Designing a minibinder for a Hymenobacter STAS/SEC14 domain-containing protein

The starting design is a helical, 70-residue minibinder that lays its first and third helices against the target, a STAS/SEC14 domain-containing protein from Hymenobacter. All structures and changes in binding described here are computed, not measured in the lab.

Target sequence: MLLNVNTDPKDNSTCTLLYNEDEQWLTTVWKGYVDPLEAREGAEAYLLYAVQQPCALLLNDNSGLRGPWFDSLDWLNDVWAPQARRMGLRYVAHIIQADRHDDTISSHPLQQLPFELQIFREVEEAKQWLRQCRRQTT

Starting design: SAYFGKIAELASEAEITPDKLEEFGLSLKELMEIVEEQQNYRSMSPRDRKKYDEKSRSFYERLKAAVENQ

The binder's Phe4, Ile7, Ala8 and Val35 gather around Leu48 on a target helix, with binder Met32 against target Tyr49 and Gln52. On one flank, binder Ser12 and Glu15 meet a target helix bearing Gln83, Arg86 and Met87. On the other, binder Gln39 hydrogen-bonds to target Asn4 and Val5 in a strand, while binder Arg42 forms salt bridges with target Asp8, Glu38 and Glu41. Each new design edits the best so far, called the working design.

In which direction do E13D and E36K push binding? Prediction: upward. In the binder's first helix, Glu13 only grazes target Gln83 and Arg86, whereas the shorter Asp13 forms a salt bridge with Arg86. The backbone of binder Ser12 also gains a hydrogen bond to that arginine, although binder Arg42 loses its bridge to target Glu38. Lys36, in the third helix, hardly touches the target, so a better-placed negative charge at position 13 is the likelier explanation. Both edits enter the working design.

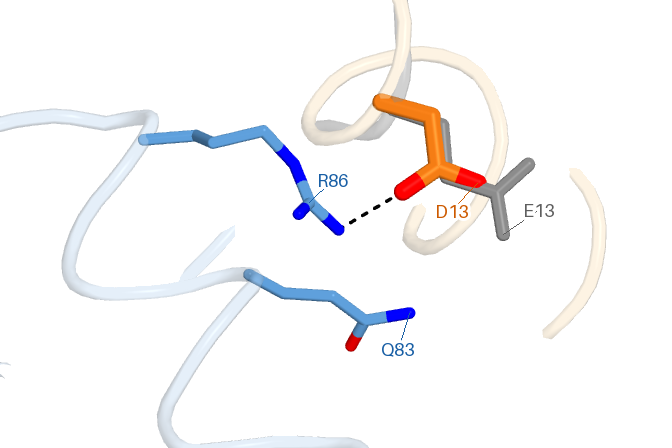
E13D beside target Gln83 and Arg86, with the old side chain gray, the new one orange and the target's residues blue. The close-ups each come from a single predicted structure, whose polar contacts are dashed; only those that persist from model to model count as bonds in the text.

Would A8S, A11Y, D13Y and S43I disrupt binding? Prediction: yes, severely, and no reliable pose emerges. The edits put a hydroxyl where binder Ala8 meets target Glu44, Leu47 and Leu48, add bulk at the lightly touching positions 11 and 43, and remove the charge that pairs with target Arg86. Any of these could contribute.

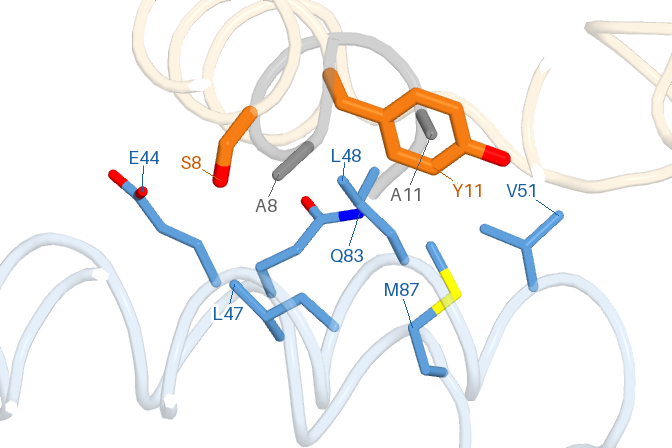
A11Y and A8S with target Glu44, Leu47, Leu48, Val51, Gln83 and Met87.

Do A8I and E15R loosen the binder's hold? Prediction: yes, greatly, leaving its placement uncertain. A branched isoleucine may not fit where binder Ala8 lies against the target helix. In the binder's loop, Glu15 rests on target Arg86, where another arginine could be repelled.

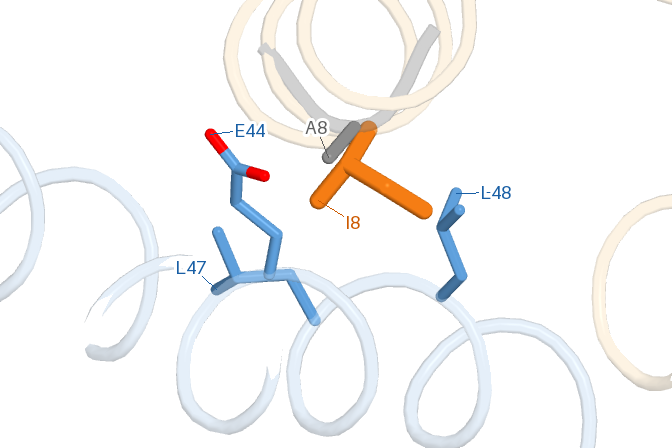
A8I laid onto the earlier design's pose, with target Glu44, Leu47 and Leu48.

Do L21F and M32Y make the association less stable? Prediction: yes, much less stable, with no dependable pose. Leu21, in the binder's second helix, only brushes target Val51, while binder Met32 fits against target Tyr49 and Gln52. Rigid aromatic rings may be harder to accommodate than these more adaptable side chains.

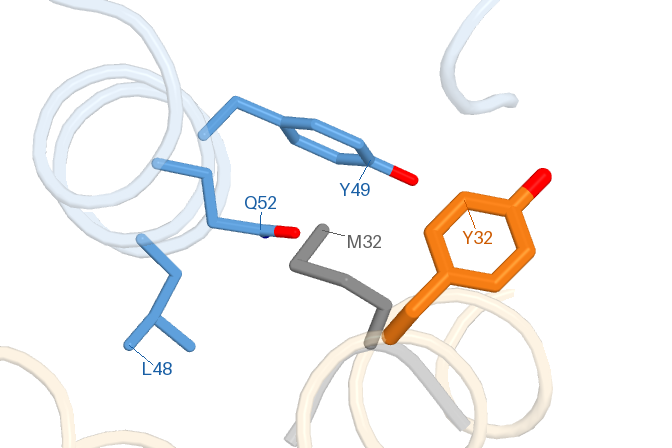
M32Y with target Leu48, Tyr49 and Gln52.

Is the variant with E15R and I16F worse at binding than the working design? Prediction: yes, far worse. Binder Arg15 still lies against target Arg86, now bringing like charges together, and the backbone hydrogen bond from binder Ser12 disappears. Binder Phe16 makes only the glancing contact with target Val51 and Met87 that isoleucine does. Repulsion is a plausible cause, consistent with the other design containing E15R.

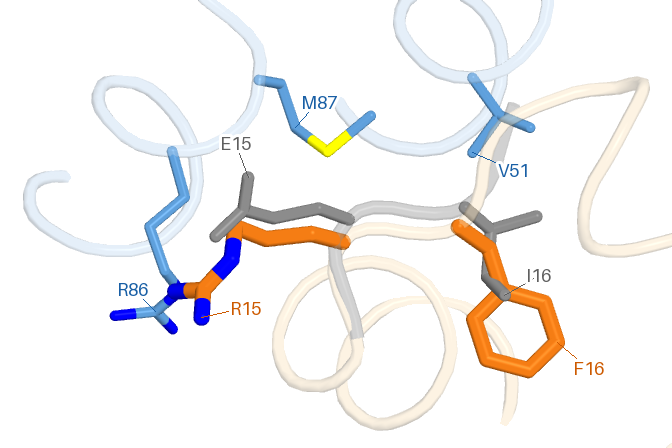
E15R and I16F with target Val51, Arg86 and Met87.

Which way do D13W and V35I move binding? Prediction: sharply downward. Binder Trp13 gives up the salt bridge and scarcely reaches target Arg86. Binder Ile35 touches target Leu48 and Tyr49 just as valine does, but hydrogen bonds are lost on both flanks, from binder Ser12 to target Arg86 and from binder Gln39 to the backbone of target Val5. The larger side chain at 35 may shift how the binder sits.

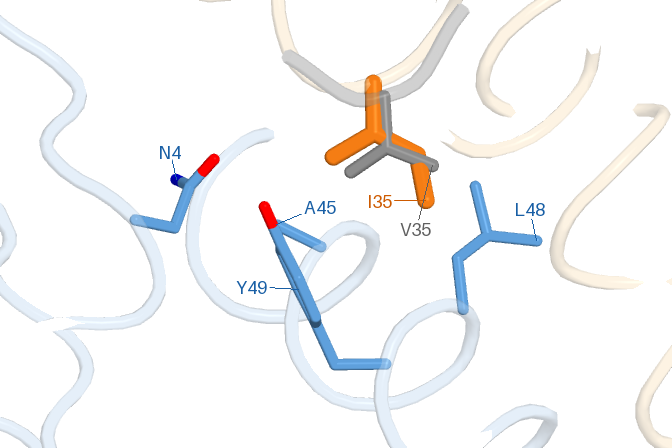
V35I with target Asn4, Ala45, Leu48 and Tyr49.

Would A11V, I16V, K36V and Q39L interfere with binding? Prediction: yes, badly, and the binder finds no convincing position. The three valines replace binder residues with only faint target contacts. Leucine at 39, however, cannot make glutamine's side-chain hydrogen bonds to the target strand at Asn4 and Val5, so it is a natural suspect.

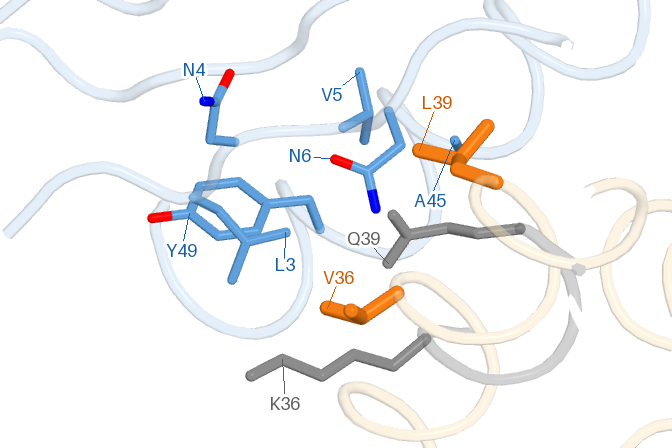
Q39L and K36V with target Leu3, Asn4, Val5, Asn6, Ala45 and Tyr49.

Do G5A and A8M weaken the grip on the target? Prediction: yes, by a wide margin, with no trustworthy pose. Binder Gly5 skims target Glu44, and binder Ala8 sits against Glu44, Leu47 and Leu48 of the target. Both edits enlarge this face of the binder's first helix, which may need small residues to approach closely.

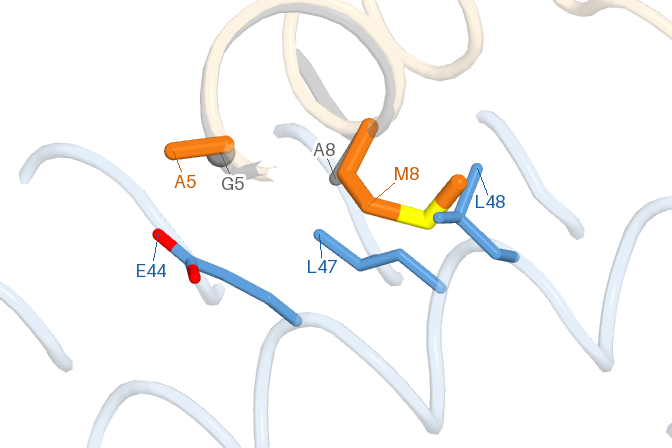
A8M and G5A laid onto the earlier design's pose, with target Glu44, Leu47 and Leu48.

Do I7Q, D13Q, V35F and S43K destabilize the complex? Prediction: yes, strongly, and its arrangement is left in doubt. Binder Ile7 and Val35 both contact target Leu48, and here one turns polar while the other grows a ring. Binder position 13 also loses its charge, and position 43 gains one near target Pro9. Their effects cannot be separated.

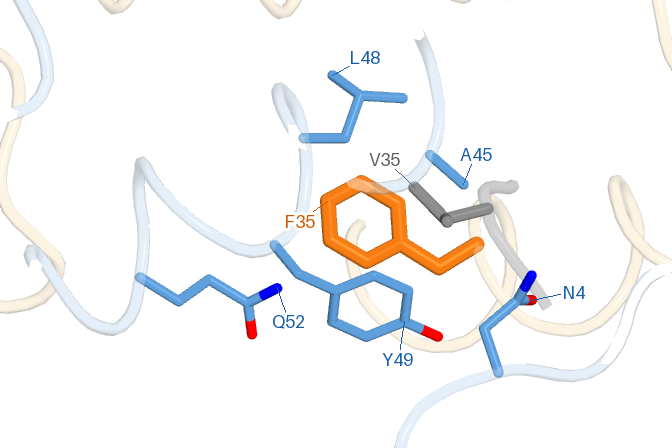
V35F with target Asn4, Ala45, Leu48, Tyr49 and Gln52.

Does the variant with D13E and M32Q bind less well than the working design? Prediction: yes, much less well. Binder Gln32 gains a hydrogen bond to target Gln52 but lacks methionine's packing on Tyr49, and binder Leu31 loses its packing on target Val51. Restoring binder Glu13 keeps the negative charge, yet the salt bridge and Ser12's backbone bond to target Arg86 both vanish. This suggests that side-chain length matters as well as charge.

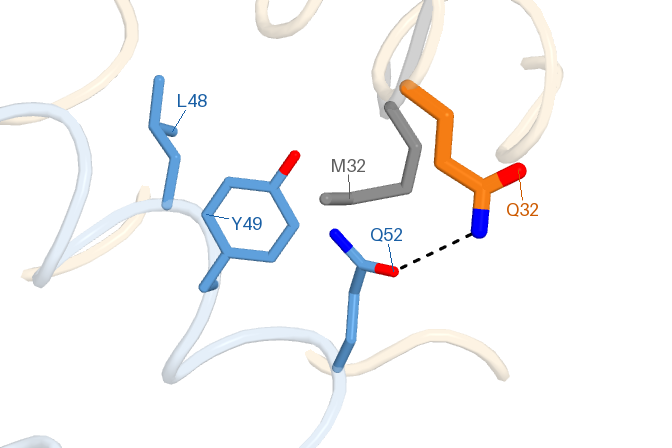
M32Q with target Leu48, Tyr49 and Gln52.

Where do F4M, S12G, T17R and V35I take binding? Prediction: far downward, without a credible pose. The binder loses the Phe4 ring that covers target Glu44, Ala45 and Leu48, along with the Ser12 side chain against target Gln83 and Met87. Glycine also tends to loosen a helix. Added bulk at binder position 35, or at loop position 17 near target Val51, could contribute too.

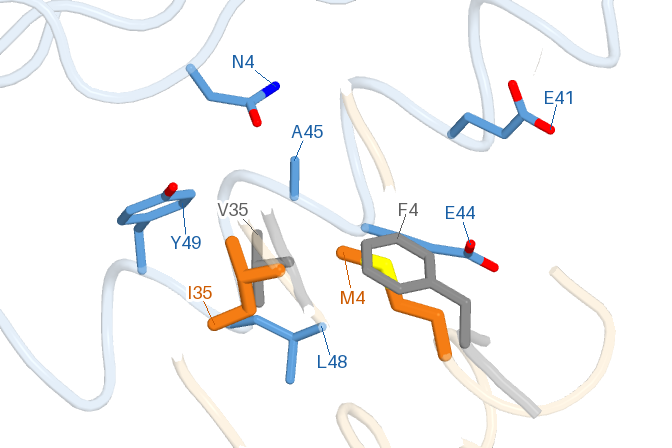
F4M and V35I with target Asn4, Glu41, Glu44, Ala45, Leu48 and Tyr49.

Would S12A and V35I impair binding? Prediction: yes, binding is weaker. Binder Ala12 keeps serine's contacts with target Gln83 and Met87 but loses the backbone bond to Arg86. Binder Ile35 retains valine's partners. New packing, of binder Glu9 on target Gln83 and binder Arg42 on target Asp8, evidently does not compensate, and the contacts leave unclear which edit costs more.

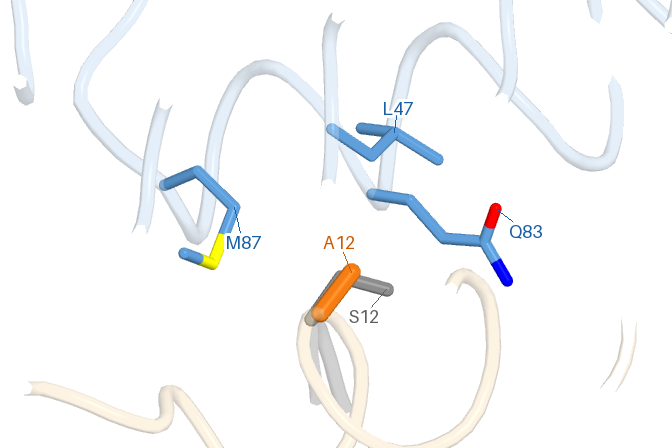
S12A with target Leu47, Gln83 and Met87.

Do E9K, A11V, S12A and V35A reduce the binder's hold? Prediction: no, the hold becomes firmer. Binder Val11 presses on target Met87, which alanine only grazes. Binder Ala12 adds target Leu47 to its contacts and keeps the backbone bond to Arg86, while binder Lys9 remains marginal near target Gln83. Binder Ala35 still meets target Leu48 and Tyr49, and binder Leu31 and Met32 now reach Leu48 as Ala8 loses it.

A smaller residue at 35 may let the third helix settle closer. That would fit S12A faring differently alongside Ile35, although no edit is tested alone. All four are carried into the working design.

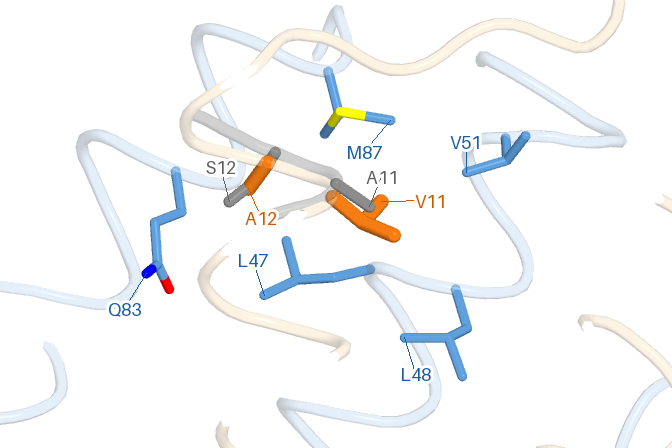
S12A and A11V with target Leu47, Leu48, Val51, Gln83 and Met87.

Do R42Q and S43I make the pairing less stable? Prediction: yes, stability falls. Binder Arg42 forms a salt bridge with target Glu41 and lies against Asp8, Pro9 and Glu38, whereas glutamine keeps only Pro9. Binder Ile43 packs on that proline more fully than serine does, but this probably cannot replace a positive charge in an acidic patch.

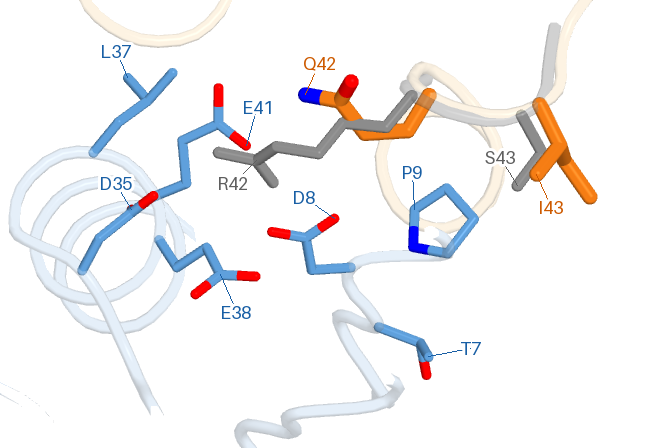
R42Q and S43I with target Thr7, Asp8, Pro9, Asp35, Leu37, Glu38 and Glu41.

Is the variant with V11I, I16P, Q39R and R42Q a poorer binder than the working design? Prediction: yes, far poorer, with no settled pose. Beyond losing the charge at 42, the binder trades Gln39, which bonds to the target strand, for a longer, charged residue. Ile11 may also crowd target Met87, and Pro16 constrains the binder's loop.

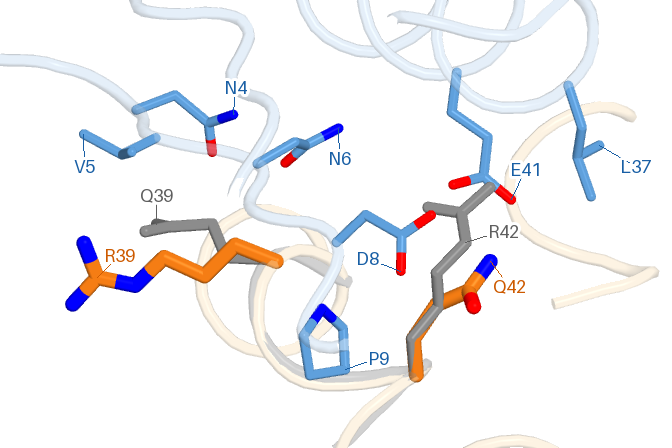
Q39R and R42Q laid onto the earlier design's pose, with target Asn4, Val5, Asn6, Asp8, Pro9, Leu37 and Glu41.

In which direction do A8Y and V11R shift binding? Prediction: steeply downward, and no pose is well supported. Tyrosine is far larger than binder Ala8, which touches target Glu44 and Leu47. Arginine brings a charge to where binder Val11 meets the nonpolar target Met87. Crowding and mismatched chemistry are both plausible causes.

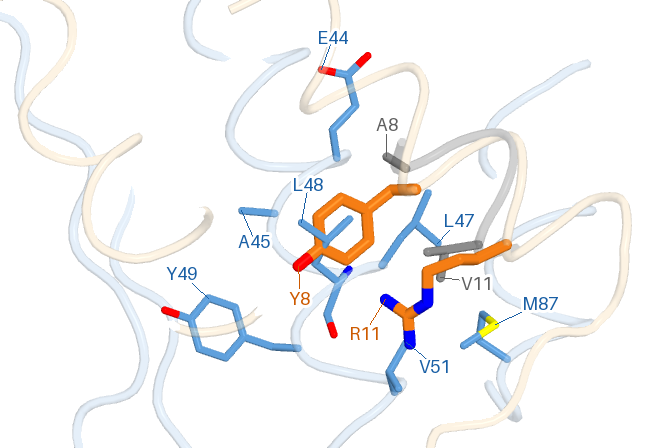
A8Y and V11R laid onto the earlier design's pose, with target Glu44, Ala45, Leu47, Leu48, Tyr49, Val51 and Met87.

Would G5R, E15L, A35M and R42L upset binding? Prediction: yes, heavily, leaving no clear placement. The binder loses Glu15 beside target Arg86 and Arg42 beside target Glu41, both complementary charges. It also gains long side chains at position 5, near target Glu44, and position 35, against target Leu48 and Tyr49, where room may be scarce.

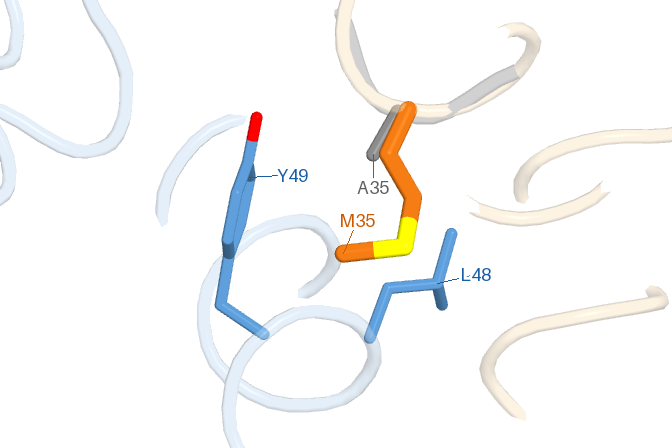
A35M laid onto the earlier design's pose, with target Leu48 and Tyr49.

Do I16Y and P18M slacken the hold on the target? Prediction: yes, drastically, with no reliable pose. Binder Ile16 lightly touches target Val51 and Met87, and binder Pro18, in the second helix, rests on Val51. These modest contacts do not explain so large a loss, though the edits may reshape the turn between the binder's helices.

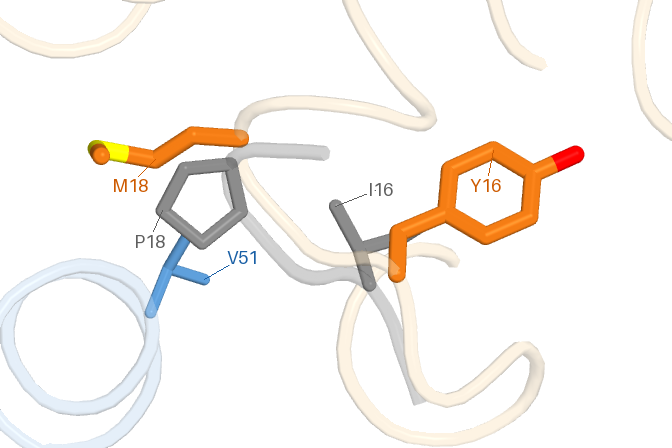
I16Y and P18M with target Val51.

The best design overall combines E9K, A11V, S12A, E13D, V35A and E36K. It is predicted to bind far better than the start, and its interface is modelled with confidence.

Final design: SAYFGKIAKLVADAEITPDKLEEFGLSLKELMEIAKEQQNYRSMSPRDRKKYDEKSRSFYERLKAAVENQ

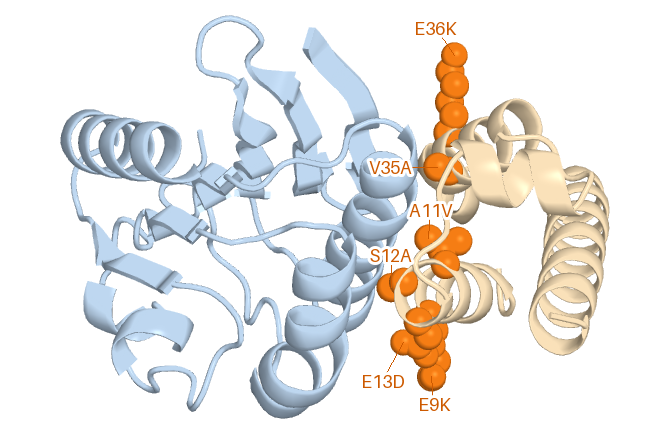
The whole final complex, with the target pale blue, the binder pale orange and the side chains that differ from the start as orange spheres.

So what does this target want? Since the edits come in groups, preferences at single positions remain inferences. The predictions favor a close, nonpolar fit around target Leu47, Leu48 and Tyr49, made by binder Phe4, Ile7, Leu31 and Met32 with small alanines at 8 and 35. Binder Val11 and Ala12 extend that surface to target Met87, and binder Pro18 covers target Val51.

At the edges, the predictions favor matched polar groups: binder Asp13 and Glu15 by target Arg86, binder Gln39 on the target's Asn4 and Val5, and binder Gln38 and Arg42 at target Glu41. They argue against adding bulk at binder position 8 or 35, placing a positive charge at 15, reworking the turn from 16 to 18, or giving up Asp13, Gln39 or Arg42.